# Mutating an antibody Fv against the head-to-tail adaptor

Target, the head-to-tail adaptor: MNARDELAKLLFIVDNVGAPDPEHEWEILTRHSPTHTEYVYTMADALITAGYQKPRQVTTEEELDDLPPGSVVLSLSYLGQPSGQRISFQRWADGDWHRGARSGSTHPDNFLPATVLHEPEADK

Starting Fv, numbered sequentially along each chain: VH: EVKLHQSGAELVNPGASVKISCKAPGYPFGLFSIEWVKQRPGHGLEWIGEIFLGNGDTNYNEKFKDKATFTADTSSNTAYMQLSSLTSDDSAVYYCAKFLLVYWGQGTTVTVSS VL: DIELTQSPSSMYASLGERVTITCKASQDIDDVLNWFQQKPGKSPKTLIYHATNLMDGVPSRFSGSGSGQDYSLIISSLEFEDMGIYYCLQAYSLPGTFGGGTKLELK

Backbone model:
Amino acid sequence: MNARDELAKLLFIVDNVGAPDPEHEWEILTRHSPTHTEYVYTMADALITAGYQKPRQVTTEEELDDLPPGSVVLSLSYLGQPSGQRISFQRWADGDWHRGARSGSTHPDNFLPATVLHEPEADK
Amino acid sequence: EVKLHQSGAELVNPGASVKISCKAPGYPFGLFSIEWVKQRPGHGLEWIGEIFLGNGDTNYNEKFKDKATFTADTSSNTAYMQLSSLTSDDSAVYYCAKFLLVYWGQGTTVTVSS
Amino acid sequence: DIELTQSPSSMYASLGERVTITCKASQDIDDVLNWFQQKPGKSPKTLIYHATNLMDGVPSRFSGSGSGQDYSLIISSLEFEDMGIYYCLQAYSLPGTFGGGTKLELK
Repeated sequence: MNARDELAKLLFIVDNVGAPDPEHEWEILTRHSPTHTEYVYTMADALITAGYQKPRQVTTEEELDDLPPGSVVLSLSYLGQPSGQRISFQRWADGDWHRGARSGSTHPDNFLPATVLHEPEADK
Repeated sequence: EVKLHQSGAELVNPGASVKISCKAPGYPFGLFSIEWVKQRPGHGLEWIGEIFLGNGDTNYNEKFKDKATFTADTSSNTAYMQLSSLTSDDSAVYYCAKFLLVYWGQGTTVTVSS
Repeated sequence: DIELTQSPSSMYASLGERVTITCKASQDIDDVLNWFQQKPGKSPKTLIYHATNLMDGVPSRFSGSGSGQDYSLIISSLEFEDMGIYYCLQAYSLPGTFGGGTKLELK
């Protein structure tokens, strides 16, 4: 399945989170109601044209070092402990990572792996 | 748990029209279908058709294509079914449903006076 | 249209009894079959989707089986609250269609 197909299916799944099996529903609709799934493809194509990409995981400090200042990541853990909430970490102009808007920096080991939420060029 | 909320019961005259609403939970893009089902006392259930809220596209059971008309308001995630030229055969409970008939609304009773 | 032939149309069963309700499709529907329960004056409540998958909050005494054209709903040990009417439906192709129902009554 190519990236276009994966993005279209993801858009559908997000809007159908209450369904017990939204991937199977996508397959059924594609068979008997193709104009519905074709519409979702038009949204996926528009997002691809606008430069949208599937959010990626970063798992290493080296991957974090490749993110420009202003990047934001989310983690379900901090200081080696699971969190019940997503915690945001932002890279500041000095190259260090901070939890939210807190002035103290934190080491990447405290919050990896993380999901990239914002990467400054990714908004374009 | 998905909650579909339908408009209240209707008592209508023969030959009139009625419009039933079905409000779904708010979703970012409206990329889901609302389906409509008729149930009469002593009769089975009948699928009337569906509307995709994203683009307003519809599929009708051929049996109901001259009876039912679907519309939607994507800003409120509300689907509508209008039944026209009402007769006593249209007296029934009408359900909306979602996710290929997995979740059902509470039903709307339509009574066509004789 | 795909016909669903549901059997039996009604039955009596005792508490604790194993109950089996069947649904036969006029063609292969690739497991796109749901089972739902309807109590008097209430809306349908889905029990099983995709032939075998139990909906959240439905007691584990309910199960679904079958494939192709032949499907079953099984209640392993009947409880008082299980009385009502049971239906199958297929969403494999348009129009969706329904079985005739099975009224389940306490003996």

All structures and binding outcomes here are computational predictions, and none has been measured.

## Light Tyr92 to Glu

Light Tyr92 to Glu, in CDR-L3, is predicted to be tolerated, leaving the starting design as the running best. The tyrosine lies against target Arg31 and makes a backbone hydrogen bond to it. Glutamate instead forms a salt bridge with Arg31 and a backbone bond to target His32, apparently an even trade.

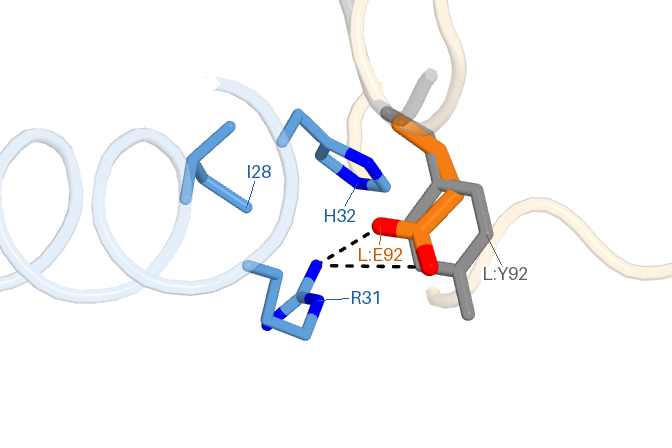
Light Tyr92 to Glu, with the old side chain gray, the new one orange, and target Ile28, Arg31 and His32 blue. These views use one predicted model apiece and draw its polar contacts as dashes; the text follows the consensus of the predictions, so the two can differ.

## Heavy Leu31 to Ser and heavy Tyr103 to Trp

Changing heavy Leu31 to Ser and heavy Tyr103 to Trp is predicted to be damaging. Leu31, in CDR-H1, nestles among target Leu11, Asp15, Tyr39, Val40 and Met43, whereas Tyr103 only grazes the target. The mutant cannot be placed reliably, but a small polar serine would plausibly leave that largely hydrophobic patch unfilled.

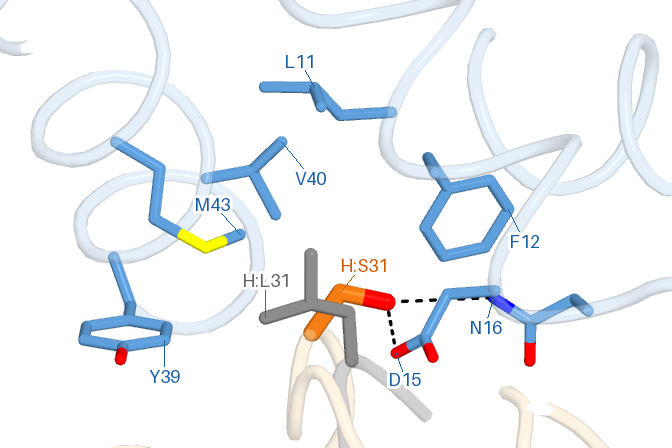
Heavy Leu31 to Ser among target Leu11, Asp15, Tyr39, Val40 and Met43.

## Heavy Gly54 to Trp and light Tyr49 to Phe

The mutant combining heavy Gly54 to Trp with light Tyr49 to Phe is predicted to be damaging. In the running best, Gly54 of CDR-H2 makes a backbone hydrogen bond to target Tyr39, and framework Tyr49 rests on target Pro20. Tryptophan may disturb the binder's loop, though no dependable model of the complex confirms this.

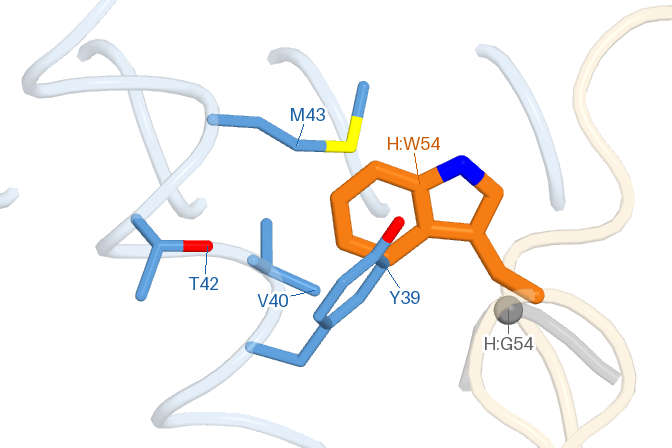
Heavy Gly54 to Trp, overlaid on the earlier pose near target Tyr39 and Met43.

## Heavy Asn55 to Tyr and light Tyr49 to Leu

A damaging effect is predicted for heavy Asn55 to Tyr with light Tyr49 to Leu. The first mutation enlarges a residue touching target Tyr39, and the second removes an aromatic ring from target Pro20. Either could spoil the fit, and the mutant's binding geometry is uncertain.

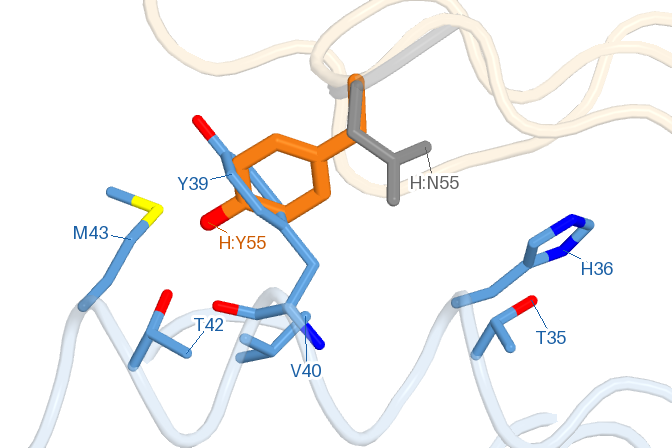
Heavy Asn55 to Tyr, overlaid on the earlier pose near target Thr35, His36 and Tyr39.

## Heavy Phe99 to His and heavy Leu100 to Pro

In CDR-H3, heavy Phe99 to His and Leu100 to Pro are together predicted to be tolerated, and the running best stands. Histidine gives up packing against target Gly18 but adds a hydrogen bond to target Glu25. Proline keeps leucine's contacts with target Glu25 and Ile28, so the loop covers much the same surface.

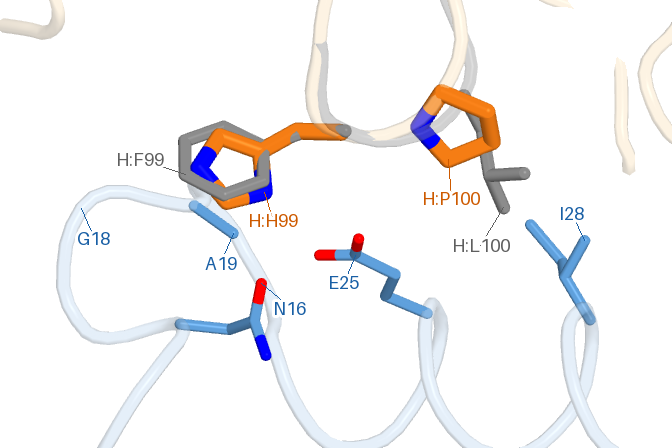
Heavy Phe99 to His and Leu100 to Pro near target Asn16, Glu25 and Ile28, with the old binder overlaid on the new pose.

## Heavy Asn55 to Val and light Leu94 to Glu

Pairing heavy Asn55 to Val with light Leu94 to Glu is predicted to be damaging. The original side chains meet target Tyr39 and His32, respectively. No trustworthy pose emerges, so strain from a branched valine and the cost of partly burying a glutamate are only possible explanations.

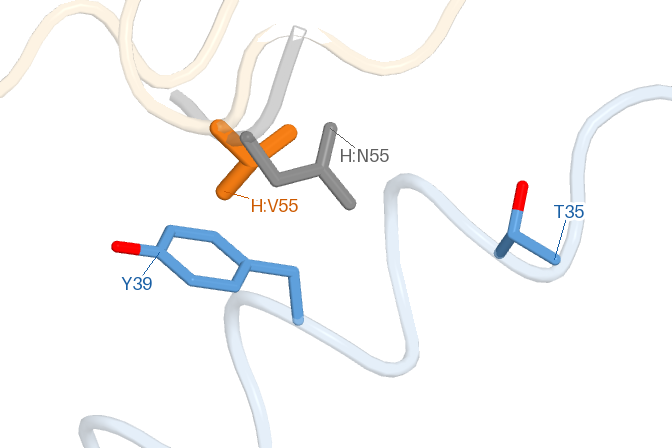
Heavy Asn55 to Val, overlaid on the earlier pose beside target Thr35 and Tyr39.

## Heavy Phe29 to Thr and light Tyr49 to Thr

Heavy Phe29 to Thr with light Tyr49 to Thr is predicted to be severely damaging. Phe29 covers target Leu11, Asp15 and Met43, while Tyr49 covers target Pro20. The new contacts cannot be assigned with confidence, but threonine is probably too short to replace these rings.

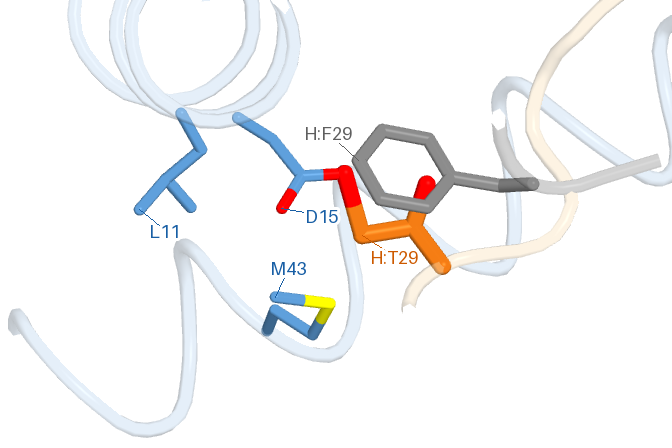
Heavy Phe29 to Thr beside target Leu11, Asp15 and Met43.

## Heavy Ser33 to Ile

The single mutation heavy Ser33 to Ile, in CDR-H1, is predicted to be strongly advantageous and gives the new running best. Serine's hydrogen bond to target His36 gives way to slight contact with target Leu29 and His36. Meanwhile, heavy Glu50 switches its hydrogen bond from target Ser33 to His36.

A nonpolar side chain may suit the space beside target Leu29, with the glutamate taking over as the histidine's polar partner. These modest contact changes do not fully explain so large a gain.

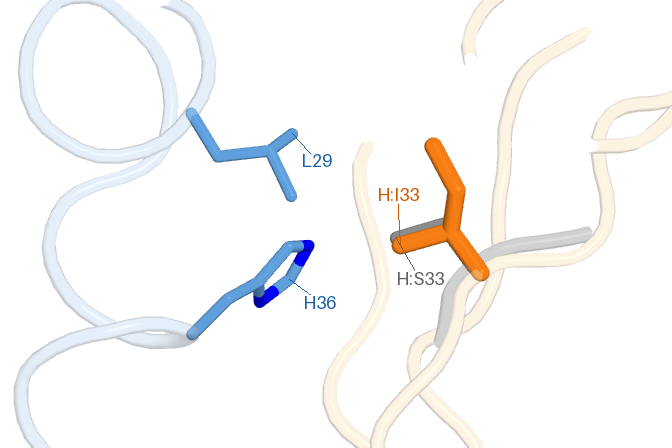
Heavy Ser33 to Ile beside target Leu29 and His36.

## Heavy Gly54 to Arg and light Tyr49 to Asn

With heavy Ile33 now in place, heavy Gly54 to Arg plus light Tyr49 to Asn is predicted to be severely damaging. A long charged side chain arrives beside target Tyr39, and target Pro20 loses its aromatic partner. Without a reliable pose, the harm cannot be traced to either site.

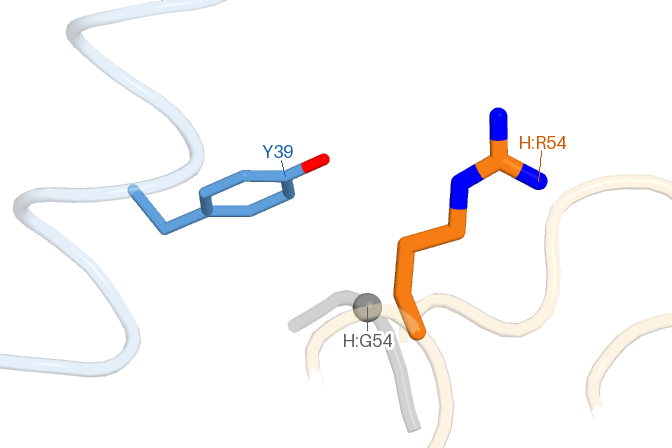
Heavy Gly54 to Arg, overlaid on the earlier pose beside target Tyr39.

## Heavy Asn59 to Asp and heavy Leu100 to Tyr

The prediction for heavy Asn59 to Asp with heavy Leu100 to Tyr is strongly damaging. Tyrosine keeps leucine's contact with target Ile28 but exchanges target Glu25 for His32, while heavy position 59 stays peripheral. Heavy Glu50 loses its hold on target His36, and light His50 its hydrogen bond to target His24. The larger ring or the added charge may unsettle these neighbours.

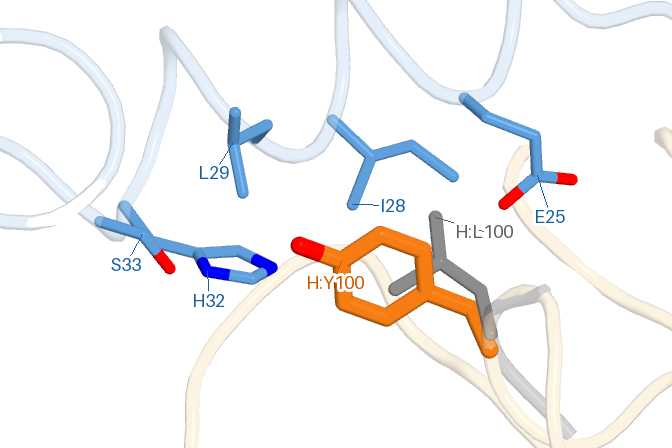
Heavy Leu100 to Tyr near target Glu25, Ile28 and His32, with the old binder overlaid on the new pose.

## Heavy Asp57 to Gly and light Leu94 to Pro

Mutating heavy Asp57 to Gly and light Leu94 to Pro is predicted to be damaging. Glycine forfeits a hydrogen bond to target Thr35 and most contact with target His36. Proline still meets target His32, but the neighbouring CDR-L3 backbone bonds to the target rearrange, so either loop could be responsible.

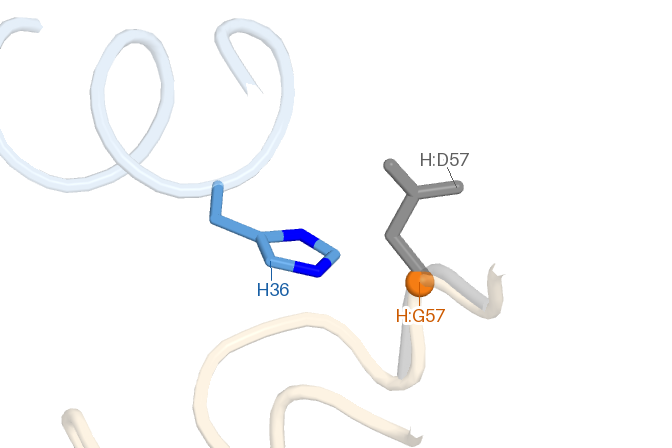
Heavy Asp57 to Gly near target His36, with the old binder overlaid on the new pose.

## Heavy Asn55 to Val and light Tyr92 to Trp

Together, heavy Asn55 to Val and light Tyr92 to Trp are predicted to be damaging. Tryptophan retains target Arg31 and also reaches target Ile28, and valine still touches target Tyr39. However, heavy Gly54 loses its backbone bond to that tyrosine, which may outweigh the added packing.

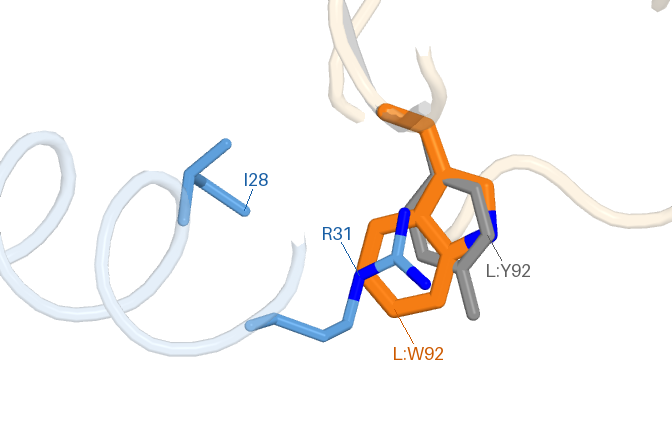
Light Tyr92 to Trp near target Ile28 and Arg31, with the old binder overlaid on the new pose.

## Heavy Asp57 to Ser and heavy Phe99 to His

Heavy Asp57 to Ser with heavy Phe99 to His is predicted to be advantageous, and both mutations join the running best. Serine hydrogen-bonds to target His36, where aspartate bonded to target Thr35. Histidine gains a hydrogen bond to target Glu25, and heavy Tyr103 gains one to the backbone of target Gly18.

A polar ring seems well matched to the glutamate. Yet those last two bonds also appear in the merely tolerated mutant pairing heavy His99 with Pro100, so histidine cannot take the credit alone.

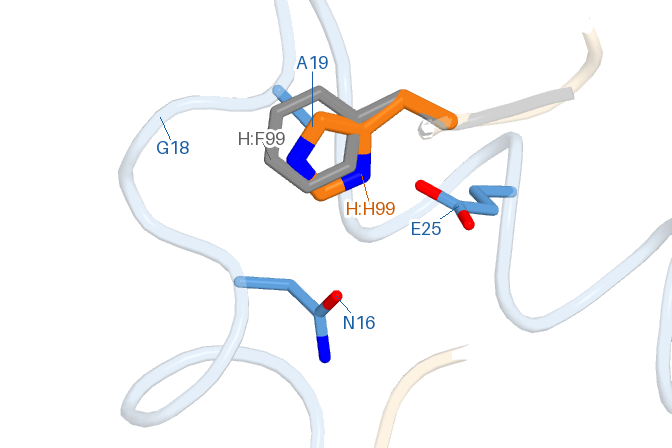
Heavy Phe99 to His among target Asn16, Gly18, Ala19 and Glu25.

## Heavy Gly54 to Tyr and light Tyr49 to Asn

Introducing heavy Gly54 to Tyr and light Tyr49 to Asn is predicted to be damaging. The new tyrosine leans on target Tyr39 and Met43, but glycine's backbone bond disappears, and heavy Leu31 and Phe52 both lose their packing against Tyr39. The ring may displace better contacts than it supplies. Asparagine still touches target Pro20, though it offers less nonpolar surface.

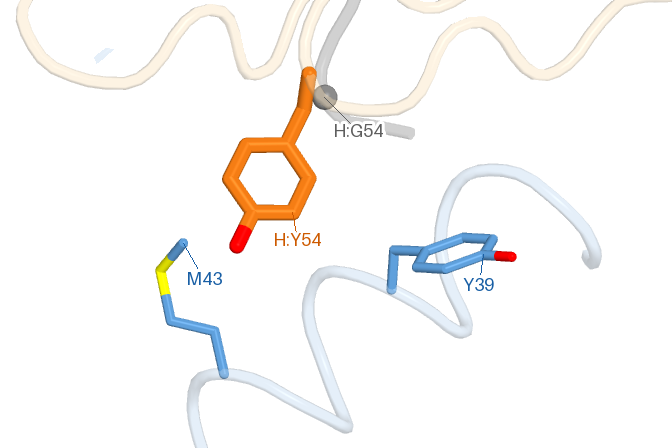
Heavy Gly54 to Tyr beside target Tyr39 and Met43.

## Heavy Ser57 to Asn and heavy Leu100 to Phe

A damaging result is predicted for heavy Ser57 to Asn with heavy Leu100 to Phe. Phenylalanine extends leucine's contacts to target Leu29 and His32. At the same time, target His36 loses both its hydrogen bond from heavy position 57 and its packing with heavy Ile33. The wider contact apparently fails to make up for this.

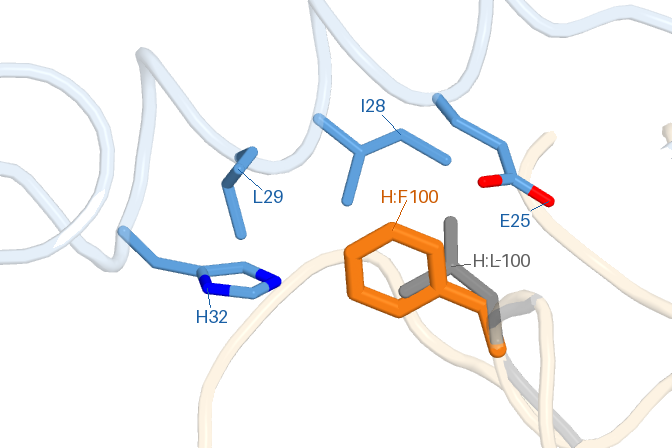
Heavy Leu100 to Phe beside target Glu25, Ile28, Leu29 and His32.

## Heavy Phe52 to Tyr and light Tyr49 to Thr

Heavy Phe52 to Tyr alongside light Tyr49 to Thr is predicted to be severely damaging. The heavy-chain ring stays against target His36 and Tyr39, but nearby heavy Gly54 loses its bond to Tyr39. Threonine scarcely reaches target Pro20. Both mutants carrying light Thr49 fare very poorly, which implicates it without isolating it.

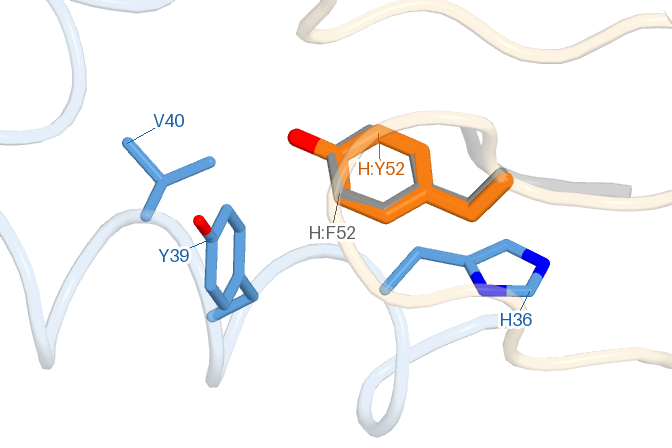
Heavy Phe52 to Tyr beside target His36, Tyr39 and Val40.

## Heavy Phe32 to Tyr and light Ala91 to Ser

Heavy Phe32 to Tyr and light Ala91 to Ser are jointly predicted to be advantageous, and both are kept. Each adds a hydroxyl without changing partners: heavy Tyr32 still skims target Asp15 and Asn16, and light Ser91 keeps the backbone bond to target His32. Heavy Phe29 regains a backbone bond to target Asp15, but otherwise the contacts leave the gain unexplained.

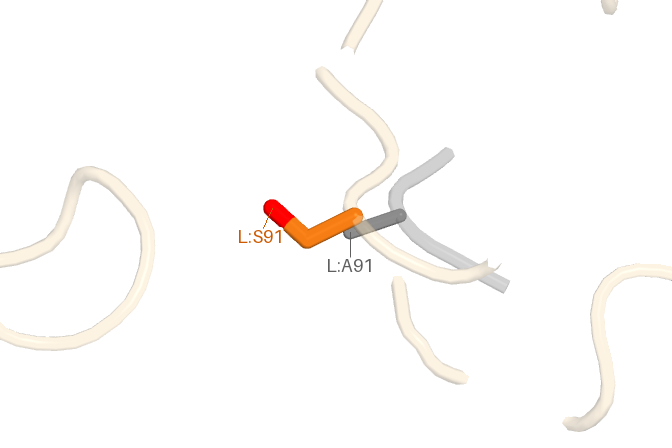
Light Ala91 to Ser, with no target residue near enough to be drawn.

## The final design and what the predictions favor

The best design overall carries heavy Phe32 to Tyr, Ser33 to Ile, Asp57 to Ser and Phe99 to His, plus light Ala91 to Ser. It is predicted to bind far better than the start, with a confidently modelled interface.

Final Fv: VH: EVKLHQSGAELVNPGASVKISCKAPGYPFGLYIIEWVKQRPGHGLEWIGEIFLGNGSTNYNEKFKDKATFTADTSSNTAYMQLSSLTSDDSAVYYCAKHLLVYWGQGTTVTVSS VL: DIELTQSPSSMYASLGERVTITCKASQDIDDVLNWFQQKPGKSPKTLIYHATNLMDGVPSRFSGSGSGQDYSLIISSLEFEDMGIYYCLQSYSLPGTFGGGTKLELK

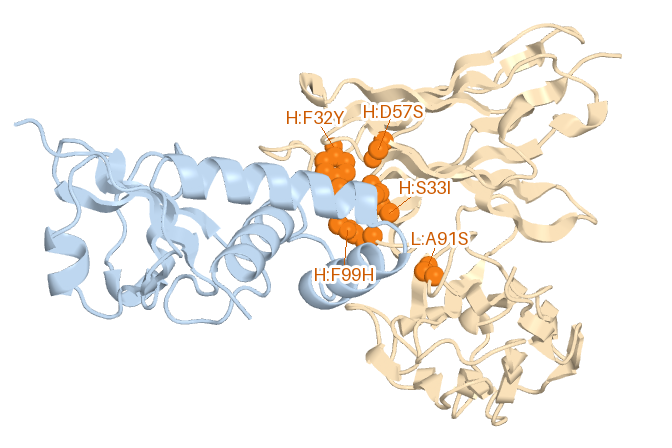
The final complex, with the target pale blue, the binder pale orange and the mutated side chains as orange spheres.

The predictions favor hydrophobic side chains at heavy 29 and 31 against the target patch around Leu11 and Met43, with the CDR-H1 backbone bonded to target Asp15. Around target His36, they favor nonpolar heavy Ile33 and Phe52 flanked by the hydrogen-bonding heavy Glu50 and Ser57. Ile33 is the only gain traced to a single mutation. Heavy His99 offers target Glu25 a polar partner, and a compact aliphatic residue at heavy 100 covers target Ile28. On the light chain, Tyr49 is best retained against target Pro20, while position 92 accepts tyrosine or glutamate beside target Arg31.

The changes to avoid are inferred from double mutants, so each is less certain. The predictions disfavor small polar residues at heavy 29 or 31, aromatic rings at heavy 100, replacement of light Tyr49, and bulky or branched substitutes for heavy Gly54 and Asn55 beside target Tyr39. On this surface, extra packing tends not to pay when it costs established hydrogen bonds.